# A minibinder for a Pseudobdellovibrionaceae octanoyltransferase

A tryptophan in a loop marks this site on the octanoyltransferase of a Pseudobdellovibrionaceae bacterium. A strand leads up to it, and a nearby helix offers valine and leucine side chains. The binding effects described here, like the structures, are computed predictions rather than measurements.

Target sequence: MTELIFFNMGLVDYSVALDKQLELVEQVHLNPKKEYIILCKHPEVVTLGRSSKENDLFAWDGNVLEVSRGGRATYHGPSQIVIYPIVNLKNSHSLFGAQDVTGFLRTLENSLIDFLKLYEINAQGKSIQKNKTAEKEETGVWIGSKKIASLGIAVKKWVTYHGAAINIHNDPMAYRGMNPCGFSNQIMTSLESMVNHSLDESQITNQLQAILSKKFCKETT

Starting binder, 65 residues: MAKFYIWDIEVDDDGDLDFQIGPGPEDDEDDIKRSKEQFKEALEKLKDKDPEQAQKLYDQFEKDF

The predicted pose of the binder on its target:
């Protein structure tokens, strides 16, 4: 029976959380009956993936880290909750089978969509802004033409790390002076901008954990 | 439905996989060609070691290449 363990690391430096992820990856590889999910936030940082372009940053004045992750530049900061599933894809789960990479990604994506539904927000796992001259589907969790969450996963020896980041609070400093994944930073939105009430972050963390626990367990309840 | 790309795929000596999944390098023809070659090389290595795993990867991502 696979055991799923949550770490809520609070506000933690990006590099410290990455070291923790890689430690857990090794543990899951050696003992696949234990899997983990980290929930955390980061101090402001832009990470540069291996496909980053010169114009991804144009006036960003904060910390920058080059990372081994594929993709372009992305942002993390205190207004955003980050989810790092450390899951062995060789295991079969209730919602996705063994070595079902796309099923894992859809499960993580649907966890965020279900979370947003608790706030009566209907999100989709692709951009609705397809226009006739640029018919491209863009990944992420989208509310109409705005992106509320980004997903990016790395896998080492079939064990996942990295994950998803969902924008919770309005933060006018977030994404400043950079183009996240090559988009204008004006496409980014947050949960707080979509509701008409204050948010309780402890409640949000509990809601995310409950949904993720249900979706990533071995048994459907 | 989200559209995800697999890239930077490598097969180690034990037959285990390292790779990235996400938006991918869809805006550069050279990056796309490189990703296709990496995927094909990984499938060739896997066919000898675990043909069922190779087929599962092919079925999931072949249409993206």
């Amino acid at each position: 029976m696979t055991e799923l363990i949550f770490f809520n690391m609070g506000l933690v430096d990006y590099s410290v959380a990455l070291d923790k992820q890689l430690e857990l990856v090794e543990q899951v590889h050696l003992n696949p009956k234990k899997e983990y999910i980290i929930l955390c936030k980061h101090p402001e940082v832009v990470t540069l993936g291996r496909s980053s372009k010169e114009n991804d940053l144009f006036a960003w004045d904060g910390n920058v880290l080059e990372v081994s992750r594929g993709g372009r530049a992305t942002y993390h900061g205190p207004s955003q909750i980050v989810i790092y599933p450390i899951v062995n894809l060789k295991n079969s789960h209730s919602l996705f089978g063994a070595q079902d990479v796309t099923g894992f990604l859809r499960t993580l994506e649907n966890s965020l969509i279900d979370f947003l539904k608790l706030y009566e927000i209907n999100a989709q796992g692709k951009s609705i802004q397809k226009n006739k001259t640029a018919e491209k589907e863009e990944t992420g969790v989208w509310i109409g033409s705005k992106k509320i969450a980004s997903l990016g996963i790395a896998v080492k020896k079939w064990v996942t790390y990295h994950g998803a980041a969902i924008n919770i609070h309005n933060d006018p400093m977030a994404y400043r002076g950079m183009n996240p994944c090559g988009f204008s930073n004006q496409i980014m939105t947050s949960l707080e901008s979509m509701v008409n009430h204050s948010l309780d972050e402890s409640q949000i963390t509990n809601q995310l954990q409950a949904i993720l626990s249900k979706k990533f367990c071995k048994e459907t309840t | 439905m989200a559209k995800f790309y697999i890239w930077d795929i490598e097969v180690d000596d034990d037959g285990d996989l390292d790779f990235q999944i996400g938006p991918g390098p869809e805006d550069d023809e050279d990056d796309i060609k490189r990703s296709k070659e990496q995927f094909k090389e990984a499938l060739e290595k896997l066919k000898d070691k675990d043909p069922e795993q190779a087929q599962k990867l092919y079925d999931q991502f072949e249409k993206d290449f």

The binder's third strand pairs with the target's, and its second helix lies against the target's Gln99 to Thr102. Each round changes the parent, the best binder so far.

## Round 1: Met1→Ser and Leu17→Val

The binder's N-terminal Met1 touches target Arg106, and its strand residue Leu17 rests on target Trp158. The changes are expected to enhance affinity, and this becomes the parent. Ser1 adds a hydrogen bond to target Glu109, while Val17 keeps leucine's contacts. Valine's preference for strands may help.

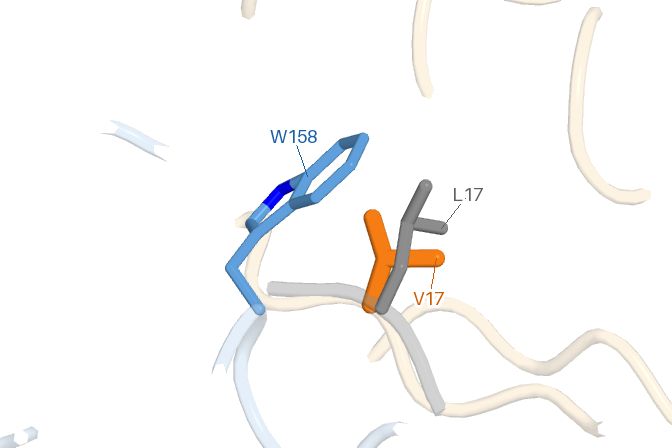
Leu17→Val beside target Trp158, with the old side chain gray, the new one orange and target residues blue. In every panel, a dashed line is a polar contact in that particular model; the text counts only contacts that most of the models share.

## Round 2: Asp16→Glu and Phe19→Tyr

On the binder's strand, Asp16 forms a salt bridge with target Lys90, and Phe19 packs against target Val101, Val155 and Trp158. Predicted affinity is lower, so the parent stays. The salt bridge disappears, and Tyr19 leaves Val101 and Trp158, perhaps because a hydroxyl suits this nonpolar patch poorly.

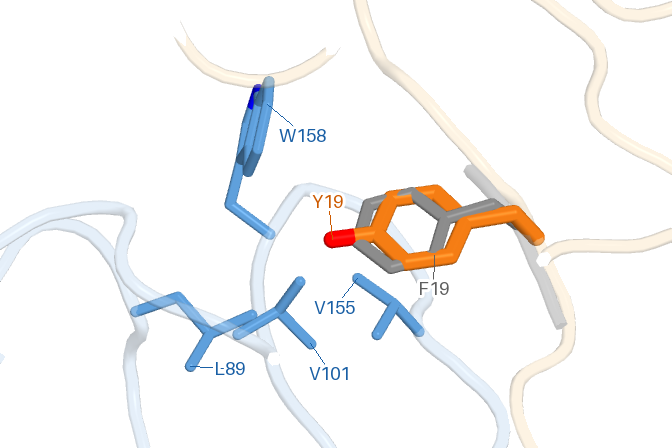
Phe19→Tyr with target Leu89, Val101, Val155 and Trp158.

## Round 3: Asp31→Glu and Asp64→Asn

Neither of these binder helix residues has a lasting contact with the target. The variant is expected to be a stronger binder and replaces the parent. Glu31 only grazes target Ser51 and Asn64 makes no steady contact, leaving the gain largely unexplained.

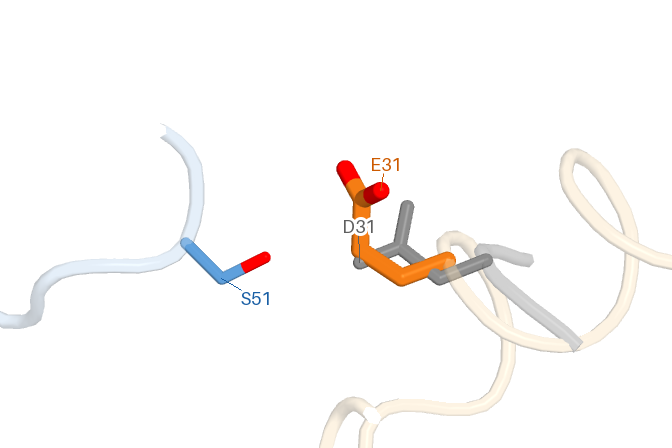
Asp31→Glu near target Ser51.

## Round 4: Phe4→Leu and Gln20→Ile

Binder Phe4, in a loop, touches target Leu105, Glu109, Thr139 and Leu151. On the strand, Gln20 hydrogen-bonds to the backbone of target Ser68 and Gly70. Predicted affinity is about the same, and the parent is kept. Leu4 retains only Leu105 and Thr139, while Ile20 packs against Ser68 and Arg69. New packing may offset the lost hydrogen bonds.

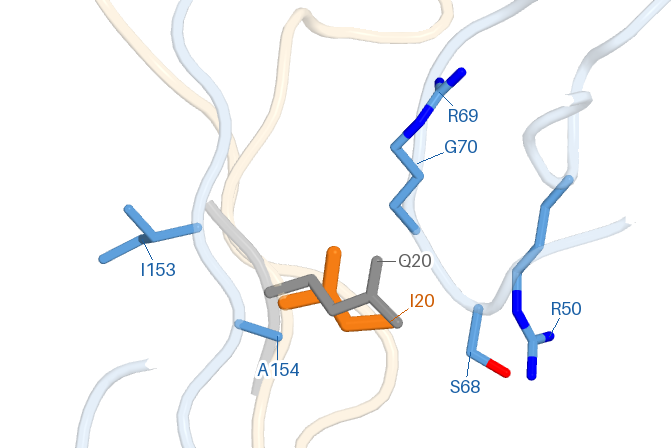
Gln20→Ile with target Ser68, Arg69, Gly70 and Ala154.

## Round 5: Ser1→Tyr and Gln60→Tyr

Binder Ser1 hydrogen-bonds to target Arg106 and Glu109. From the second helix, Gln60 bonds to the backbone of target Gln99, Val101 and Thr102. The pair is expected to reduce affinity greatly and is dropped. Tyr1 reaches target Asn110 and Gly125, but Tyr60 merely brushes Thr102, and binder Phe61 loses its packing. A rigid ring probably cannot replace the amide's hydrogen bonding.

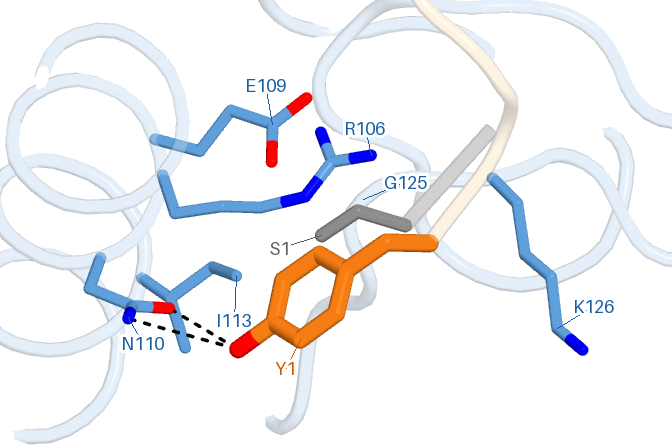
Ser1→Tyr with target Arg106, Glu109, Asn110 and Gly125.

## Round 6: Phe19→Val and Leu57→Tyr

Binder Phe19 and the helix residue Leu57 both touch target Trp158, with Phe19 also against Val101 and Val155. A weaker binder is expected, and the parent stands. Val19 reaches only Val155 and Tyr57 has no steady contact, which likely leaves the nonpolar patch less covered.

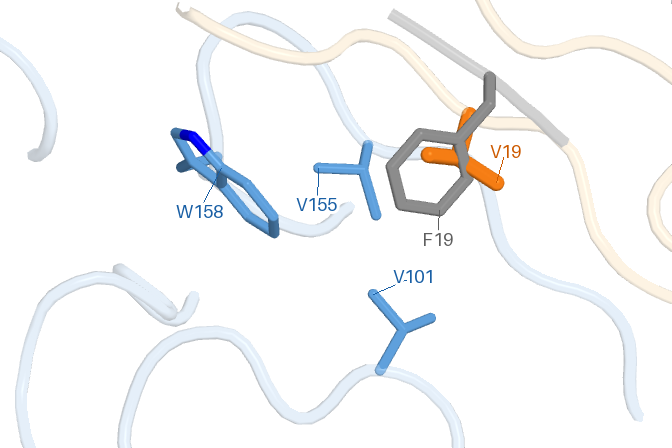
Phe19→Val with target Val101, Val155 and Trp158.

## Round 7: Ser1→Met and Ile21→Leu

Binder Ser1 bonds to target Arg106 and Glu109, while the strand's Ile21 packs against target Val101 and Leu105. Predicted affinity is higher, and both changes carry forward. Met1 lies along target Thr102, Leu105, Arg106 and Glu109, and Leu21 adds side-chain contact with target Ile153. Broader nonpolar packing is a plausible cause.

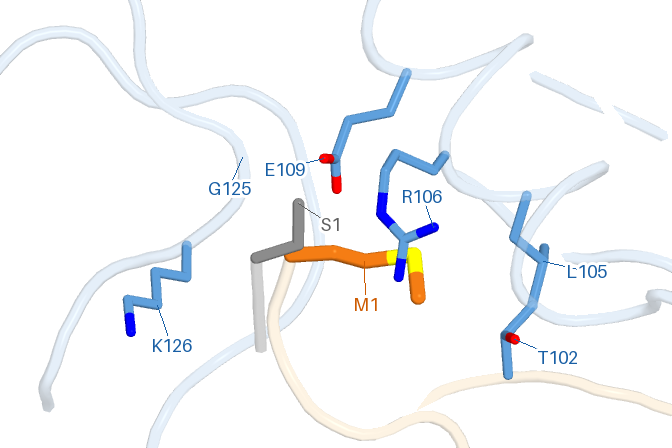
Ser1→Met with target Thr102, Leu105, Arg106 and Glu109.

## Round 8: Phe19→His and Gln53→Arg

Binder Phe19 covers target Val101, Val155 and Trp158, and Gln53 in the second helix hydrogen-bonds to that tryptophan. This variant is expected to be a much weaker binder and is discarded. His19 loses Trp158, and Arg53 gives up the hydrogen bond while approaching target Lys90. A polar ring among valines and neighboring positive charges could both be costly.

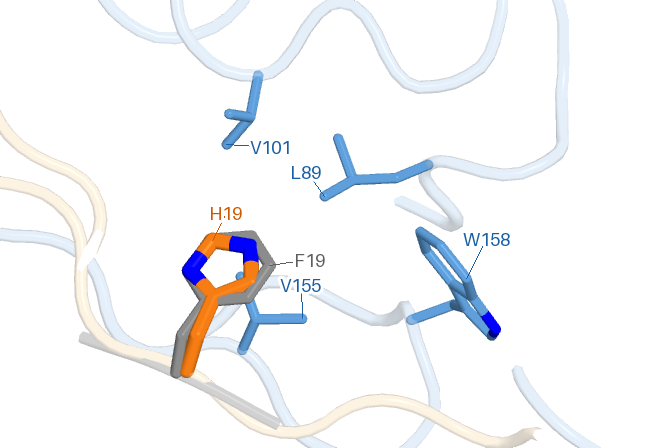
Phe19→His with target Leu89, Val101, Val155 and Trp158.

## Round 9: Glu26→Ser and Gln53→Tyr

The binder's loop residue Glu26 pairs with target Arg72, and its Gln53 touches target Gln99 and Trp158. The changes are expected to reduce affinity, so neither is kept. Ser26 loses the salt bridge. Tyr53 hydrogen-bonds to Gln99, but binder Phe19 and Leu57 come off Trp158, possibly through crowding.

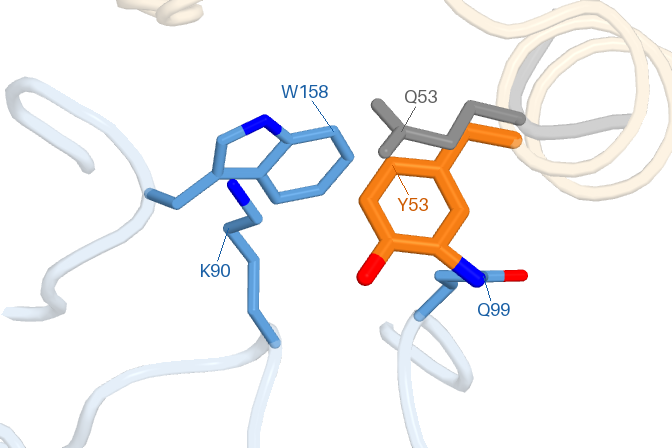
Gln53→Tyr with target Lys90, Gln99 and Trp158.

## Round 10: Pro23→Glu and Gln53→Ala

Binder Pro23, in a loop, skims target Thr139 and Leu151, while Gln53 contacts target Gln99 and Trp158. The result is expected to be a stronger binder and becomes the parent. Glu23 hydrogen-bonds to Thr139's side chain and backbone, which may outweigh the like charge of nearby target Glu138. Ala53 still touches Trp158, and binder Asp16 gains contact with that ring as Phe19 loses it.

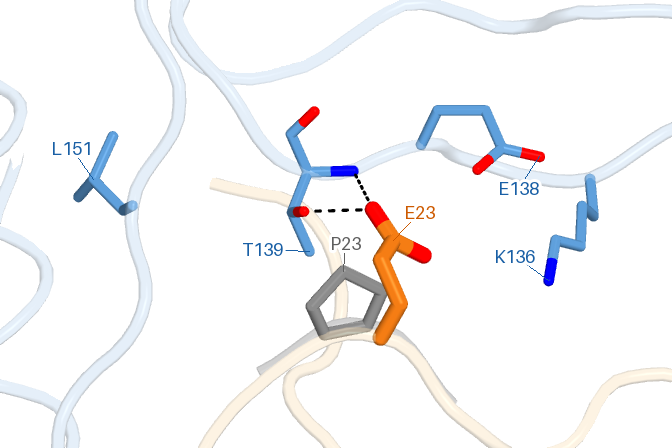
Pro23→Glu with target Lys136, Glu138, Thr139 and Leu151.

## Round 11: Phe4→Ile and Phe19→Trp

Binder Phe4 sits against target Leu105, Thr139 and Leu151, and Phe19 against target Val101 and Val155. Predicted affinity is far lower, and the parent remains. Trp19 keeps its partners, but the binder shifts, Ile4 has no steady contact, and Met1 loses most of its packing. The N-terminal loop seems to come loose.

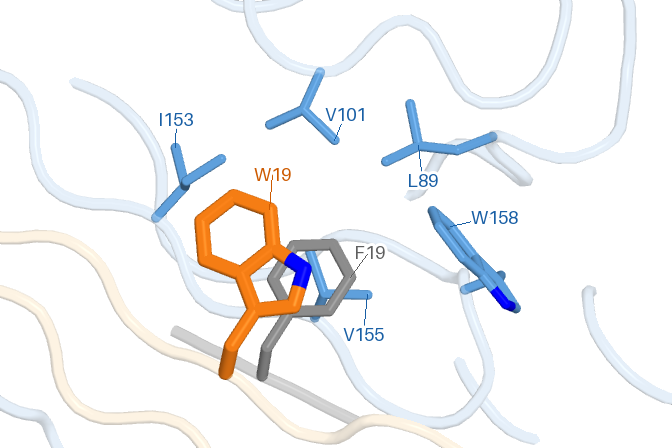
Phe19→Trp with target Val101, Ile153, Val155 and Trp158.

## Round 12: Asp18→Gln and Leu21→Val

On the binder's strand, Asp18 touches target Lys156 and bonds to the backbone of Lys157. Leu21 meets target Val101, Leu105 and Ile153. Little change in affinity is expected, and the parent stays. Gln18 makes only glancing contact and Val21 loses Val101, though binder Phe19 regains Trp158, perhaps compensating.

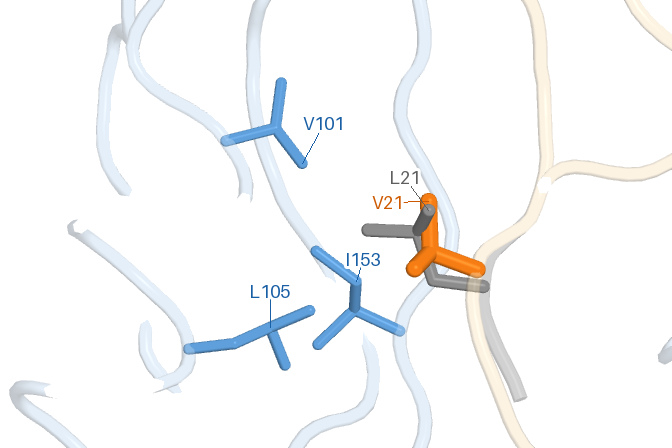
Leu21→Val with target Val101, Leu105 and Ile153.

## Round 13: Ala2→Tyr and Val17→Gln

Binder Ala2 nestles against target Glu137, Glu138 and Thr139. Val17 packs on target Trp158 and makes backbone bonds to it and Lys157. Together the changes are expected to reduce affinity sharply and are set aside. Tyr2 keeps only Thr139, and Met1 loses most of its contacts, suggesting too much bulk. Gln17 still bonds to Trp158, but no longer backbone to backbone.

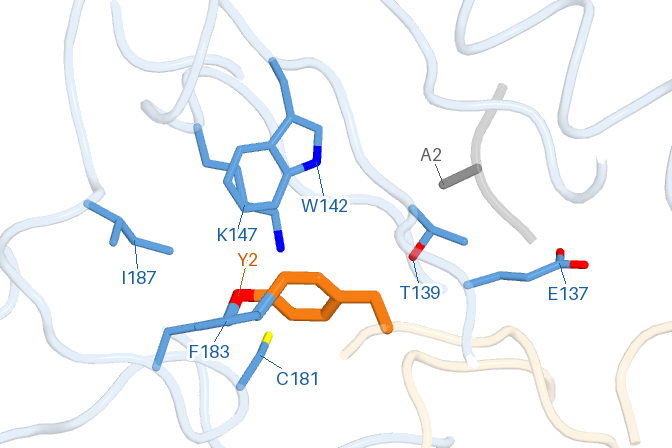
Ala2→Tyr near target Glu137, Thr139 and Phe183, with the old binder laid onto the new pose.

## Round 14: Asp16→Asn and Gln60→Met

Binder Asp16 pairs with target Lys90, and Gln60 hydrogen-bonds along target Gln99, Val101 and Thr102. A much weaker binder is expected, so the parent holds. Neutral Asn16 loses the salt bridge, Met60 only packs against Val101, and Met1 again loses contacts. Removing both polar anchors probably explains the drop.

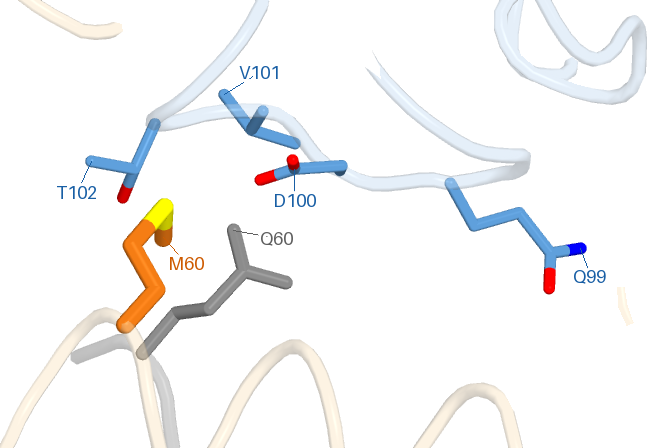
Gln60→Met with target Gln99, Asp100, Val101 and Thr102.

## Round 15: Asp16→Glu and Ala53→Lys

Binder Asp16 and Ala53 both touch target Trp158, and Asp16 also pairs with target Lys90. Predicted affinity falls, and the changes are not kept. Glu16 preserves the salt bridge this time and reaches target His29, while the new lysine rests on target Gln99. Both leave Trp158, which may account for the loss.

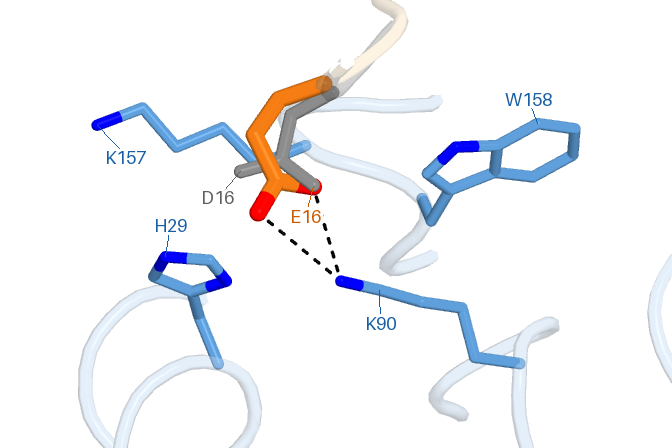
Asp16→Glu with target His29, Lys90, Lys157 and Trp158.

## Round 16: Leu21→Ile and Gln60→Arg

Binder Leu21 packs against target Val101, Leu105 and Ile153, and Gln60 grips the target backbone around Val101. This is expected to be a weaker binder, leaving the parent in place. Ile21 loses Val101. Arg60 keeps a hydrogen bond to target Thr102 and gains a salt bridge with Glu137, apparently a poor trade for the backbone bonds.

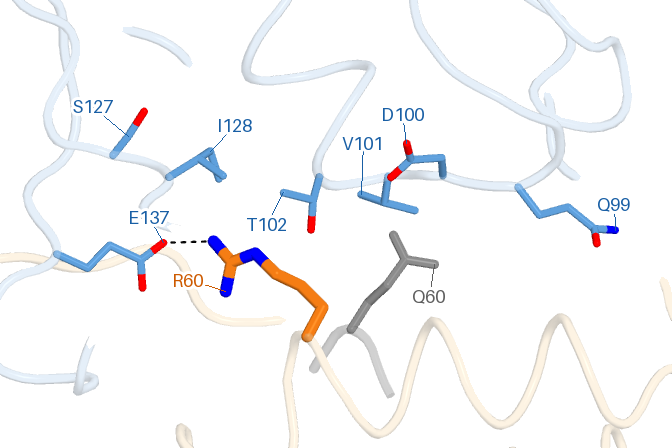
Gln60→Arg with target Gln99, Val101, Thr102 and Glu137.

## Round 17: Ala2→Leu and Phe4→His

Binder Ala2 touches target Glu137 to Thr139, and Phe4 touches target Leu105, Thr139 and Leu151. The pair is expected to reduce affinity and is dropped. Leu2, like tyrosine earlier, retains only Thr139, and His4 loses Leu151. Extra bulk at the first position or polarity at the second could be responsible.

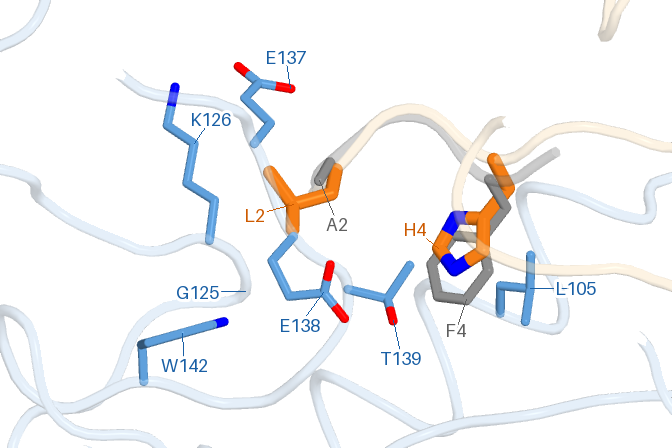
Ala2→Leu and Phe4→His with target Leu105, Glu137, Glu138 and Thr139.

## Round 18: Phe4→Leu and Val17→Leu

Binder Phe4 spans target Leu105, Thr139 and Leu151, while Val17 rests on target Trp158. Predicted affinity is much lower, and the parent is retained. Leu17 keeps valine's contacts, but Leu4 holds only Thr139, and binder Asp16 loses target Lys90 and Trp158. Since Leu4 was tolerated in round 4, Leu17 or the changed surroundings may contribute.

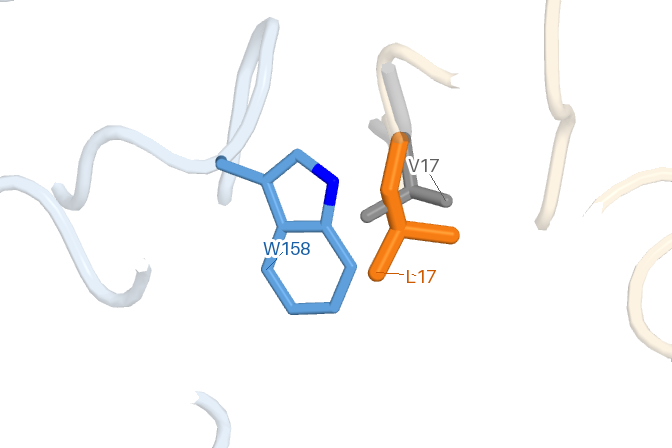
Val17→Leu beside target Trp158.

## The resulting binder

The best design comes from round 10: MAKFYIWDIEVDDDGDVDFQLGEGPEDDEDEIKRSKEQFKEALEKLKDKDPEAAQKLYDQFEKNF

It carries Leu17→Val, Ile21→Leu, Pro23→Glu, Asp31→Glu, Gln53→Ala and Asp64→Asn, with Met1 restored. Its predicted affinity is far higher than the starting binder's, and its interface is modelled with confidence.

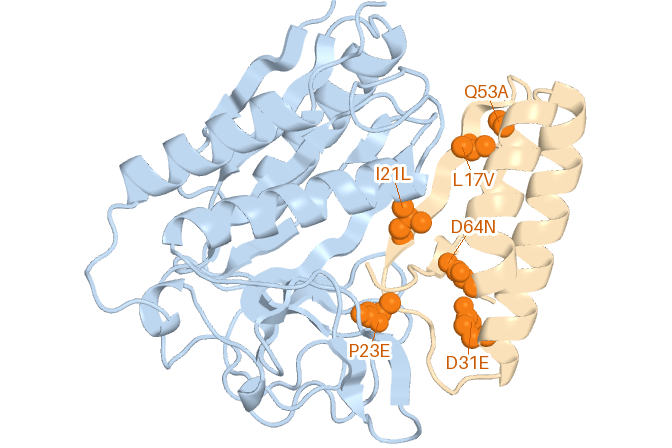
The final complex, with the target pale blue, the binder pale orange and side chains that differ from the start as orange spheres.

## What this target wants

Changes came in pairs, so preferences at single positions are inferences. The predictions favor a binder strand paired with target Ile153 to Trp158. Along it, they favor Val17 against Trp158, Phe19 against Val101 and Val155, and an aliphatic residue at 21, with leucine in the best design. Asp16 supplies a negative charge for target Lys90.

On the binder's second helix, they favor Gln60 for hydrogen bonds to the target backbone, with small Ala53 and nonpolar Leu57 beside Trp158. In the binder's loops, they favor Met1 along the target helix, small Ala2, Phe4 against Leu105 and Leu151, Glu23 bonded to Thr139, and Glu26 paired with Arg72.

Every variant that replaces the binder's Phe19 or Gln60, enlarges Ala2, or puts arginine, lysine or tyrosine at position 53 has lower predicted affinity, making these the changes to avoid.